# Reading an antibody's interface with a plasmid killer protein

The antibody Fv studied here covers a mostly helical surface of a bacterial plasmid maintenance system killer protein, where charged side chains mingle with isoleucines and a tyrosine. All structures and binding effects that follow are computed, not measured.

Target sequence: MEIISYGNKETEIFDIDGKIGTKCKWSQVEKIARRKLDILIYGQTIEDFKIPPNNKFKWLKENLAGFASIRINDQWRIIFKINKNNQLEEVEITDYH

Starting antibody: VH: QVQLQESGPGLVKPSETLSLTCTVSGFSVSDYSLHWVRQAPGKGLEWLGVIKDPETAAYNTPFTSRLTISVDTSKNQFSLKLSSVTAADTAVYYCARSELYALDHWGQGTLVTVSS VL: EIVLTQSPDFQSVTPKEKVTITCRASQSVGRRLHWYQQKPDQSPKLLIKHVSTLDSGIPSRFSGSGSGTDFTLTINSLEAEDAATYYCQQQTRAPVTFGQGTKLEIK

Predicted complex (target, then binder):
């Protein structure tokens, strides 16, 4: 699905330019993060985001209601919104904490 | 040096399965998104699909029922199977690697003819 | 699906001329628009990625520009070796699509 906006600059620079920003805290998972972003970009439906099962795709609740997530590892995940046109908004690599 | 090389039968009978393998060197198949693209004689480029890991593939809509792309990390290869082929599937088949969604390295291509 | 329409389909060109090829998308593609060169009997070769960034080893006479739905590949001083078919490609939305191609021949 098309990404039309990002939740932070580090995710944007990484997705668009392939670069690790100076404030990036997830550089050690760069390779996994790229693979997970590729799943989102090449995917055509929400069902595509559920594969592989370790993505642990879910809709978030409470202060992140409206966001979905897929897992990078035990510390990091990608969160995003999906709009009416099947575009991804506010895409962000973020810590679970 | 990054290299990709297609291999498989050049002639396939109608209704059978077209099967191709791409052998890569200079990088690991687990590190990049890997694509199949085809080109019918005298025609343009047609994207078939992509694979990112053994469980994750995405296919162009016309091919979702007949196309399987798979990866073998131990052999550093990825493969294409296209079932129920017709003469319309006659083409040069390319494997390619992508980086940031641009296809930066391509194999030399292999012609597959579907004919009785 | 996003349809990419190139113009012209075919052009006969003289060396040292400036050549412009256009790619029009049916919907906005952002920056994920790339250009490929395919010489006769060869595989496609990446020229320009992300609208305007030359791939490694590509001569500076090639340039790309555009935004939204309208994109341009420019060859500022055509050389005989530039006779080829050129394709634009997008990956803003799946499926990945290519333009129909623009064939350049030397007069």
């Amino acid at each position: 699905m098309e990404i039309i906006s990002y939740g932070n600059k580090e995710t944007e620079i990484f997705d668009i330019d392939g670069k690790i920003g100076t404030k990036c805290k997830w550089s050690q998972v760069e390779k996994i993060a790229r693979r997970k972003l590729d799943i989102l970009i090449y995917g055509q439906t929400i069902e595509d985001f559920k594969i592989p099962p370790n993505n642990k795709f879910k809709w978030l609740k409470e202060n992140l209601a409206g966001f979905a997530s897929i897992r990078i590892n035990d510390q990091w995940r990608i969160i995003f919104k999906i709009n009416k046109n099947n575009q991804l908004e506010e895409v962000e690599i973020t810590d679970y904490h | 040096q990054v290299q990709l090389q297609e291999s498989g039968p050049g002639l396939v009978k109608p209704s059978e399965t077209l099967s191709l393998t791409c052998t890569v060197s200079g990088f690991s198949v687990s590190d990049y998104s890997l694509h199949w693209v085809r080109q019918a004689p005298g025609k343009g480029l047609e994207w078939l699909g992509v694979i990112k890991d053994p469980e994750t593939a995405a296919y162009n809509t016309p091919f979702t029922s007949r196309l399987t792309i798979s990866v073998d990390t131990s052999k550093n290869q990825f493969s294409l199977k296209l079932s129920s082929v017709t003469a319309a599937d006659t083409a040069v088949y390319y494997c390619a690697r992508s980086e940031l969604y641009a296809l930066d390295h391509w194999g030399q291509g292999t012609l597959v003819t579907v004919s009785s | 699906e996003i349809v990419l329409t190139q113009s012209p389909d075919f052009q006969s060109v003289t060396p040292k001329e400036k050549v412009t090829i256009t790619c029009r998308a049916s919907q906005s593609v952002g920056r994920r628009l790339h250009w490929y060169q395919q010489k006769p009997d060869q595989s496609p070769k990446l020229l320009i990625k992300h609208v305007s960034t030359l791939d490694s080893g590509i001569p500076s006479r090639f340039s790309g520009s555009g935004s939204g739905t309208d994109f341009t590949l420019t060859i500022n001083s055509l050389e005989a070796e530039d006779a080829a078919t050129y394709y634009c490609q997008q990956q803003t939305r799946a499926p990945v699509t290519f333009g129909q191609g623009t064939k350049l021949e030397i007069k």

Numbering is sequential along each chain. Each mutant is compared with the parent sequence, the best design so far.

## Light-chain T92K and A94Q

Q: Do light-chain T92K and A94Q make a stronger binder or a weaker one?

A: A weaker one, by prediction. Light-chain Thr92 rests against target Glu2, and light-chain Ala94 against target Gln44. Neither longer replacement can be placed reliably, so the contacts cannot explain the loss.

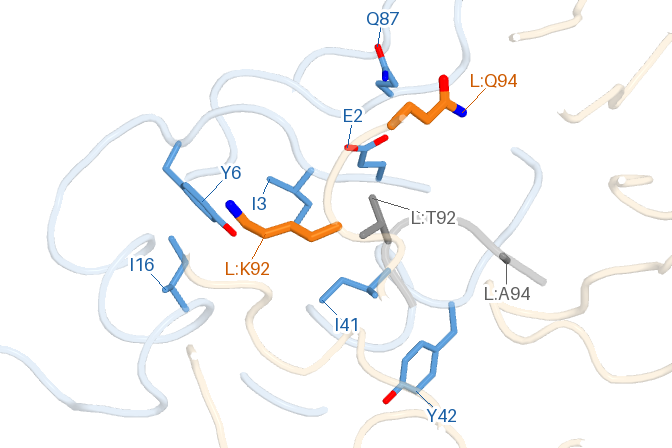
Light-chain T92K and A94Q near target Glu2, Ile41 and Tyr42, with old side chains gray, new ones orange and target residues blue. Dashes in these pictures mark polar contacts in a single prediction; the discussion ignores those that don't recur across predictions.

## Heavy-chain A58F

Q: Any binding penalty from heavy-chain A58F?

A: None; the predicted bonus is large. In CDR-H2, alanine touches only target Tyr42, while phenylalanine also reaches target Ile39, Gly43 and Asp48. The ring probably buries surface that a methyl group leaves exposed. This edit joins the parent sequence.

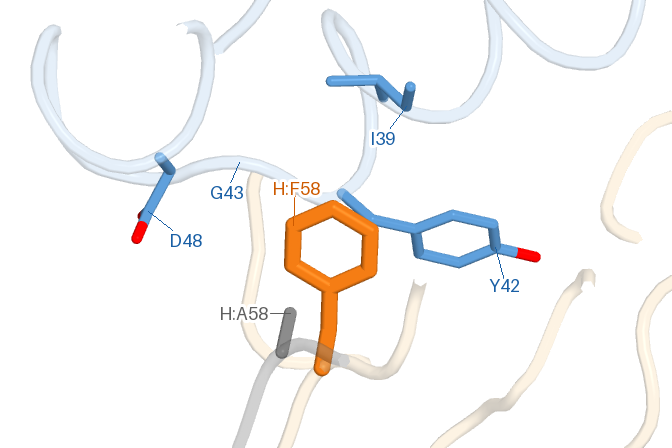
Heavy-chain A58F with target Ile39, Tyr42, Gly43 and Asp48.

## Heavy-chain L100H

Q: Should heavy-chain L100H go into affinity maturation?

A: No; it is predicted to undermine binding severely. This CDR-H3 leucine lies against target Asp17 and Gly18. Histidine keeps both contacts and hydrogen-bonds to the target's Asp15 backbone, but heavy-chain Tyr101 loses its packing against target Tyr42. That loss, or burying a polar ring, may outweigh the new bonding.

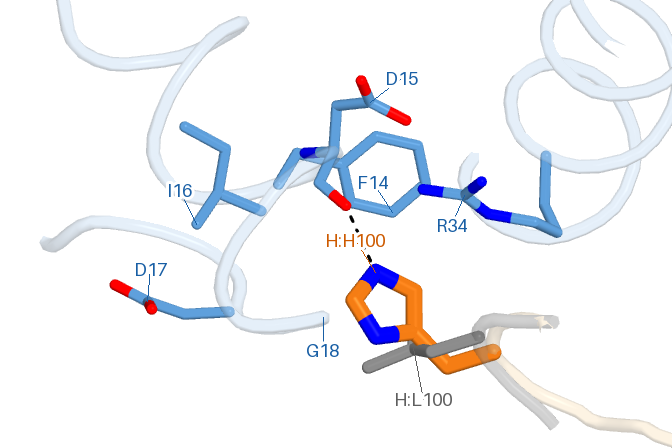
Heavy-chain L100H with target Asp15, Ile16, Asp17 and Gly18.

## Heavy-chain S33G and light-chain R32Y

Q: Heavy-chain S33G with light-chain R32Y: keep or toss?

A: Toss; modelled binding worsens. Glycine gives up serine's hydrogen bond from CDR-H1 to target Asp38. In CDR-L1, arginine's salt bridge to target Asp15 becomes a tyrosine hydrogen bond. Links to target Arg34 and Arg35 also disappear. Either edit could be responsible.

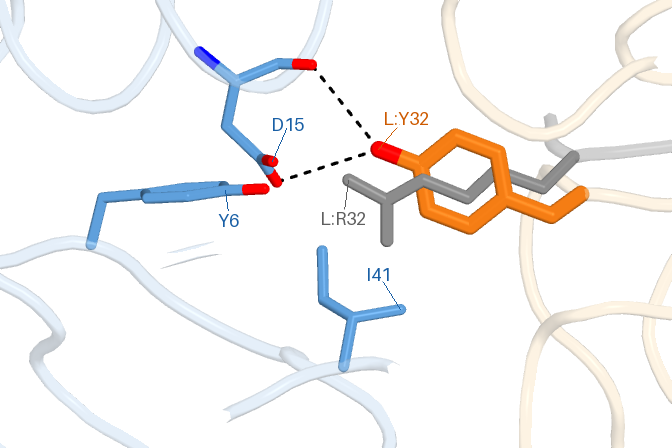
Light-chain R32Y with target Tyr6, Asp15 and Ile41.

## Heavy-chain Y59T

Q: Does heavy-chain Y59T favor or disfavor complex formation?

A: Neither; the prediction is about the same. In the parent sequence this CDR-H2 tyrosine only grazes target Gln44, as does threonine, so the ring appears dispensable. The parent sequence stands.

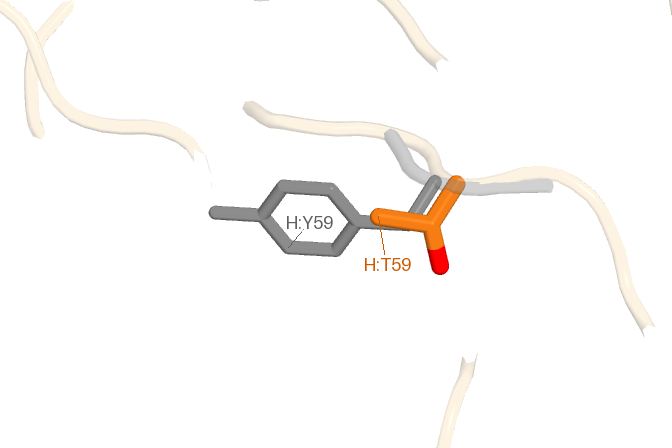
Heavy-chain Y59T, with no target residue near enough to draw.

## Heavy-chain Y59L

Q: Suppose we introduce heavy-chain Y59L. What happens to binding?

A: It is expected to stay put. Leucine, like tyrosine, just brushes target Gln44. A salt bridge between heavy-chain Asp53 and target Arg35 drops out without evident cost. Tyrosine stays.

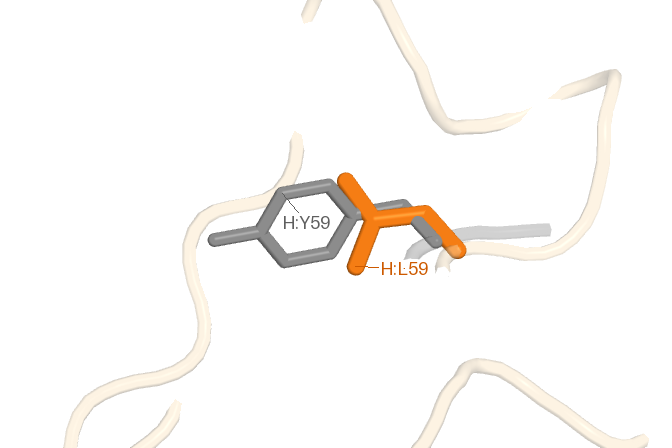
Heavy-chain Y59L, with no target residue within drawing range.

## Light-chain T92H

Q: Which describes the light-chain T92H mutant: stronger than the parent sequence, or weaker?

A: Weaker, in the model. Histidine preserves this CDR-L3 threonine's contact with target Glu2 and adds a hydrogen bond to it. The contacts alone do not explain the decline, though the ring may be too bulky.

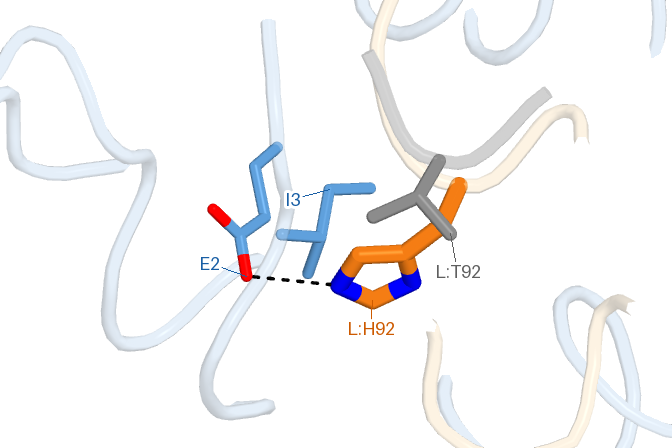
Light-chain T92H with target Glu2 and Ile3.

## Light-chain T92Y

Q: Does light-chain T92Y carry a binding penalty?

A: Yes, a large predicted one. Threonine sits against target Glu2, whereas tyrosine's placement is uncertain. Together with the histidine result, this suggests limited room.

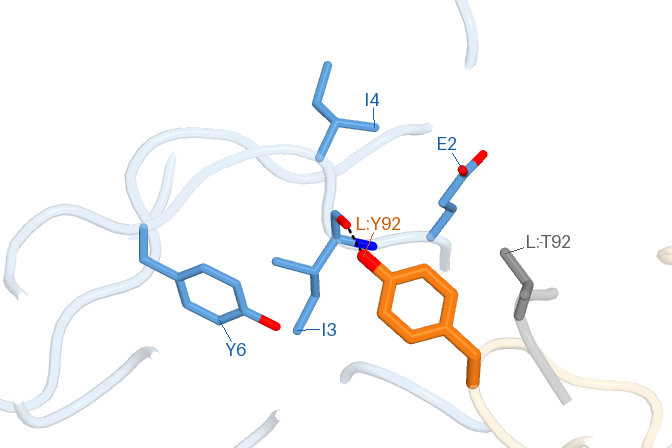
Light-chain T92Y with target Glu2, Ile3, Ile4 and Tyr6.

## Heavy-chain V50Y and Y59S

Q: Do heavy-chain V50Y and Y59S belong in a maturation round?

A: No; computed binding falls sharply. The new CDR-H2 tyrosine meets target Tyr42, as valine does, and position 59 still skims target Gln44. Contacts appear elsewhere, but heavy-chain Ser33 loses its hydrogen bond to target Asp38. Since position 59 tolerates other edits, crowding at 50 is plausible, though untested alone.

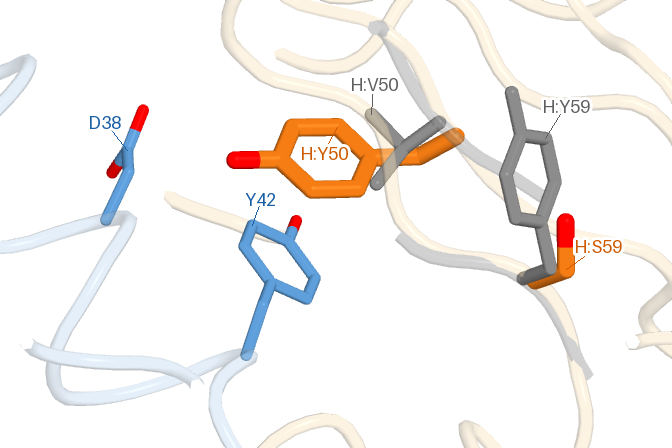
Heavy-chain V50Y and Y59S with target Asp38 and Tyr42.

## Heavy-chain Y101F

Q: Heavy-chain Y101F: keep or toss, binding-wise?

A: Either; predicted binding hardly moves. Removing the hydroxyl costs this CDR-H3 residue its hydrogen bonds to target Arg34 and Asp38, but the ring still presses against target Asp38, Ile41 and Tyr42. Packing seems to be its main contribution. The parent sequence retains tyrosine.

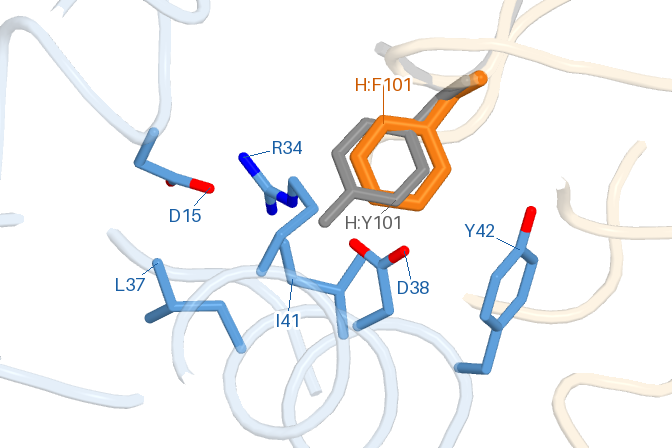
Heavy-chain Y101F with target Arg34, Asp38, Ile41 and Tyr42.

## Heavy-chain F58L

Q: Is complex formation favored or disfavored by heavy-chain F58L?

A: Disfavored, by prediction. Leucine retains phenylalanine's contacts with target Tyr42, Gly43 and Asp48 but misses target Ile39, and neighboring contacts with target Arg35 vanish. Hydrophobicity apparently is not enough without the ring's reach.

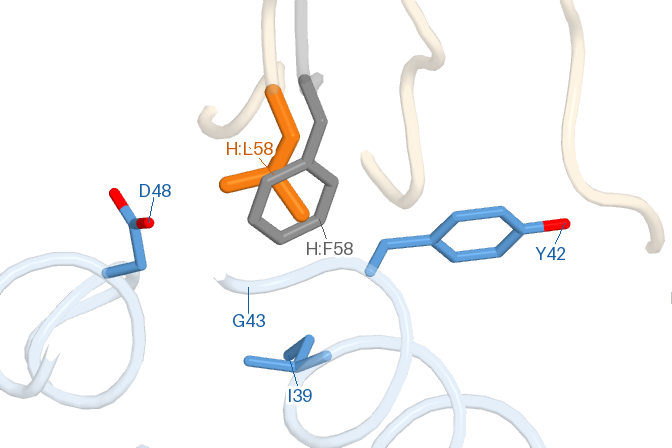
Heavy-chain F58L with target Ile39, Tyr42, Gly43 and Asp48.

## Heavy-chain S33N and light-chain Q91T

Q: If we introduce heavy-chain S33N and light-chain Q91T, what happens to binding?

A: Predicted binding increases greatly. Asparagine, like serine, hydrogen-bonds to target Asp38. In CDR-L3, glutamine leans on target Tyr42, while threonine merely grazes target Ile41. These contacts do not explain the gain, and neither edit can be credited alone. Both enter the parent sequence.

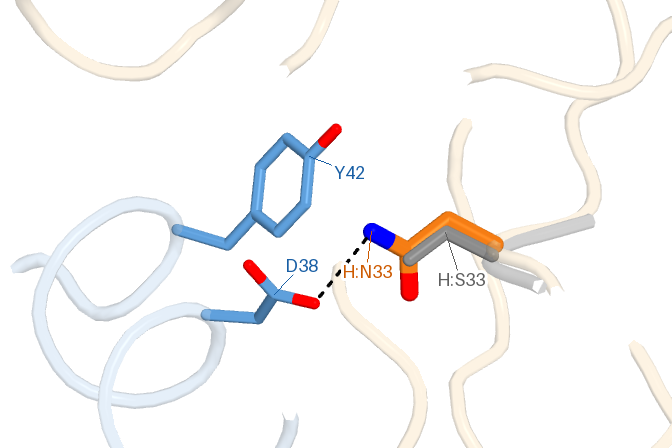
Heavy-chain S33N with target Asp38 and Tyr42.

## Heavy-chain F58I and light-chain R93T

Q: With heavy-chain F58I and light-chain R93T, is the binder stronger or weaker?

A: Far weaker, as modelled. Of phenylalanine's partners, isoleucine keeps only target Tyr42. In CDR-L3, threonine forfeits arginine's salt bridge to target Glu2 and its hydrogen bond to the target's Asn85 backbone. Lost packing and lost charge pairing may both contribute.

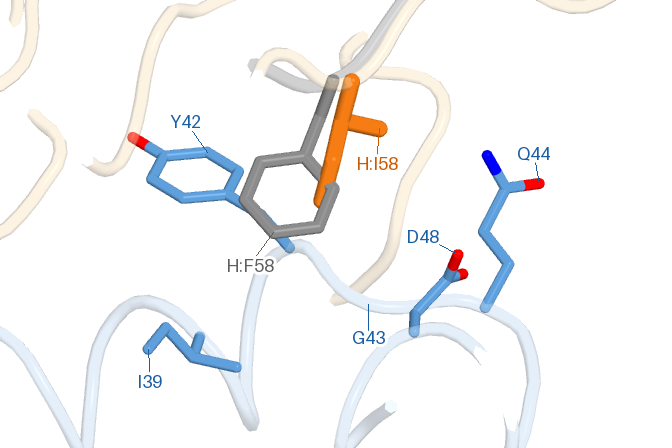
Heavy-chain F58I with target Ile39, Tyr42, Gly43 and Asp48.

## Heavy-chain S30D

Q: Any cost to binding from heavy-chain S30D?

A: None predicted, and no bonus either. This CDR-H1 serine makes a backbone hydrogen bond to target Arg35. Aspartate finds no lasting contact despite the positive charges nearby. Serine stays.

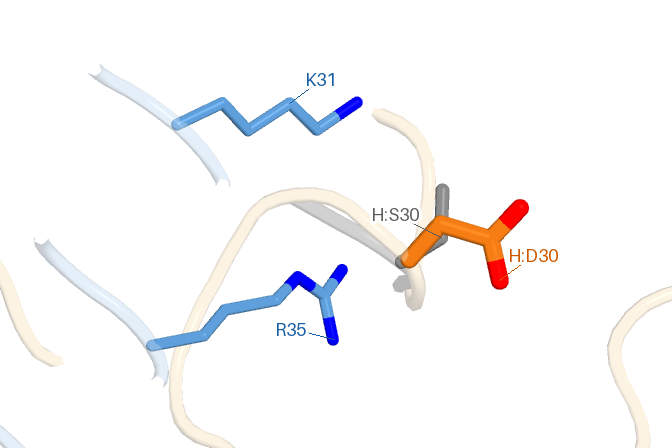
Heavy-chain S30D with target Lys31 and Arg35.

## Heavy-chain K52L

Q: Should affinity maturation include heavy-chain K52L?

A: Yes; it seems to boost modelled binding. This CDR-H2 lysine forms a salt bridge with target Asp38 but also lies against positively charged target Arg35. Leucine instead nestles against target Asp38, Ile39 and Tyr42. Nonpolar packing plausibly repays the lost bridge, and the edit joins the parent sequence.

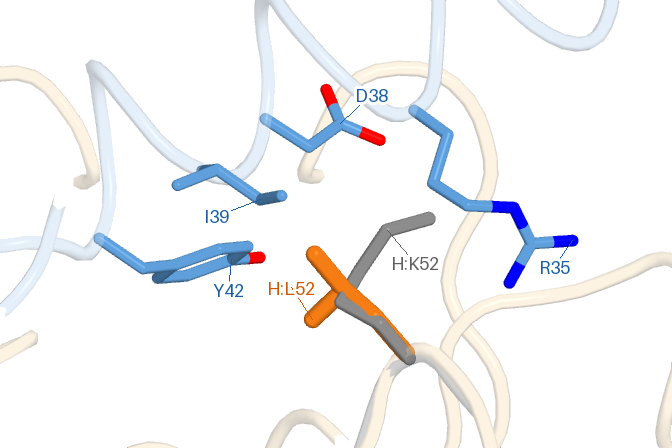
Heavy-chain K52L with target Arg35, Asp38, Ile39 and Tyr42.

## Light-chain T92S

Q: Would you keep or toss light-chain T92S?

A: Either; expected binding is about equal. Threonine's packing against target Glu2 gives way to glancing contacts with target Met1, Glu2 and Ile41. Being small may matter more here than making contact. Threonine stays.

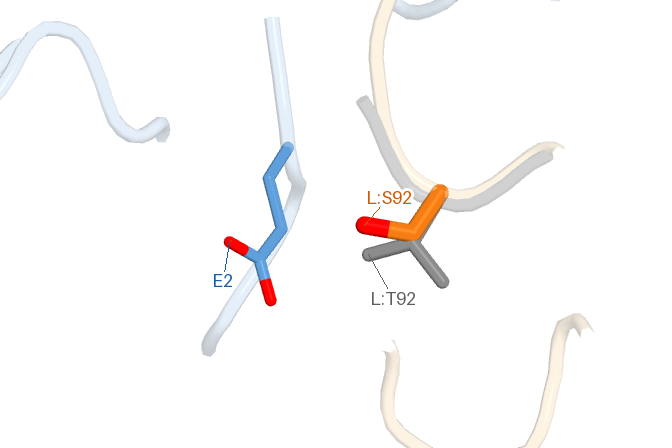
Light-chain T92S with target Glu2.

## What the target wants

The best design carries heavy-chain S33N, K52L and A58F with light-chain Q91T. It is predicted to bind far better than the start, with a confidently modelled interface.

Final sequence: VH: QVQLQESGPGLVKPSETLSLTCTVSGFSVSDYNLHWVRQAPGKGLEWLGVILDPETAFYNTPFTSRLTISVDTSKNQFSLKLSSVTAADTAVYYCARSELYALDHWGQGTLVTVSS VL: EIVLTQSPDFQSVTPKEKVTITCRASQSVGRRLHWYQQKPDQSPKLLIKHVSTLDSGIPSRFSGSGSGTDFTLTINSLEAEDAATYYCQQTTRAPVTFGQGTKLEIK

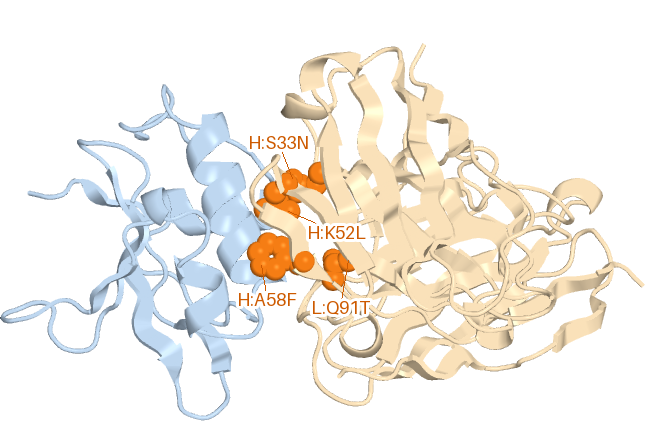
The whole final complex, target pale blue and binder pale orange, with side chains that differ from the start as orange spheres.

The predictions favor nonpolar packing around target Ile39 and Tyr42: phenylalanine at heavy-chain 58, leucine at heavy-chain 52 and an aromatic ring at heavy-chain 101, with or without its hydroxyl. They also favor heavy-chain Asn33, bonded to target Asp38, together with light-chain Thr91.

Around that core, the best design retains complementary charges. Heavy-chain Asp31 and Asp53 pair with target Lys31 and Arg35, and light-chain Arg32 and Arg93 with target Asp15 and Glu2. Light-chain 92 does best small, while heavy-chain 30 and 59 tolerate the single edits tried.

The predictions discourage rings at light-chain 92, smaller side chains at heavy-chain 58 and histidine in place of heavy-chain Leu100. Paired edits warn, less certainly, against enlarging heavy-chain Val50 or removing either salt-bridging light-chain arginine. On this surface, they reward a good fit more than an extra hydrogen bond.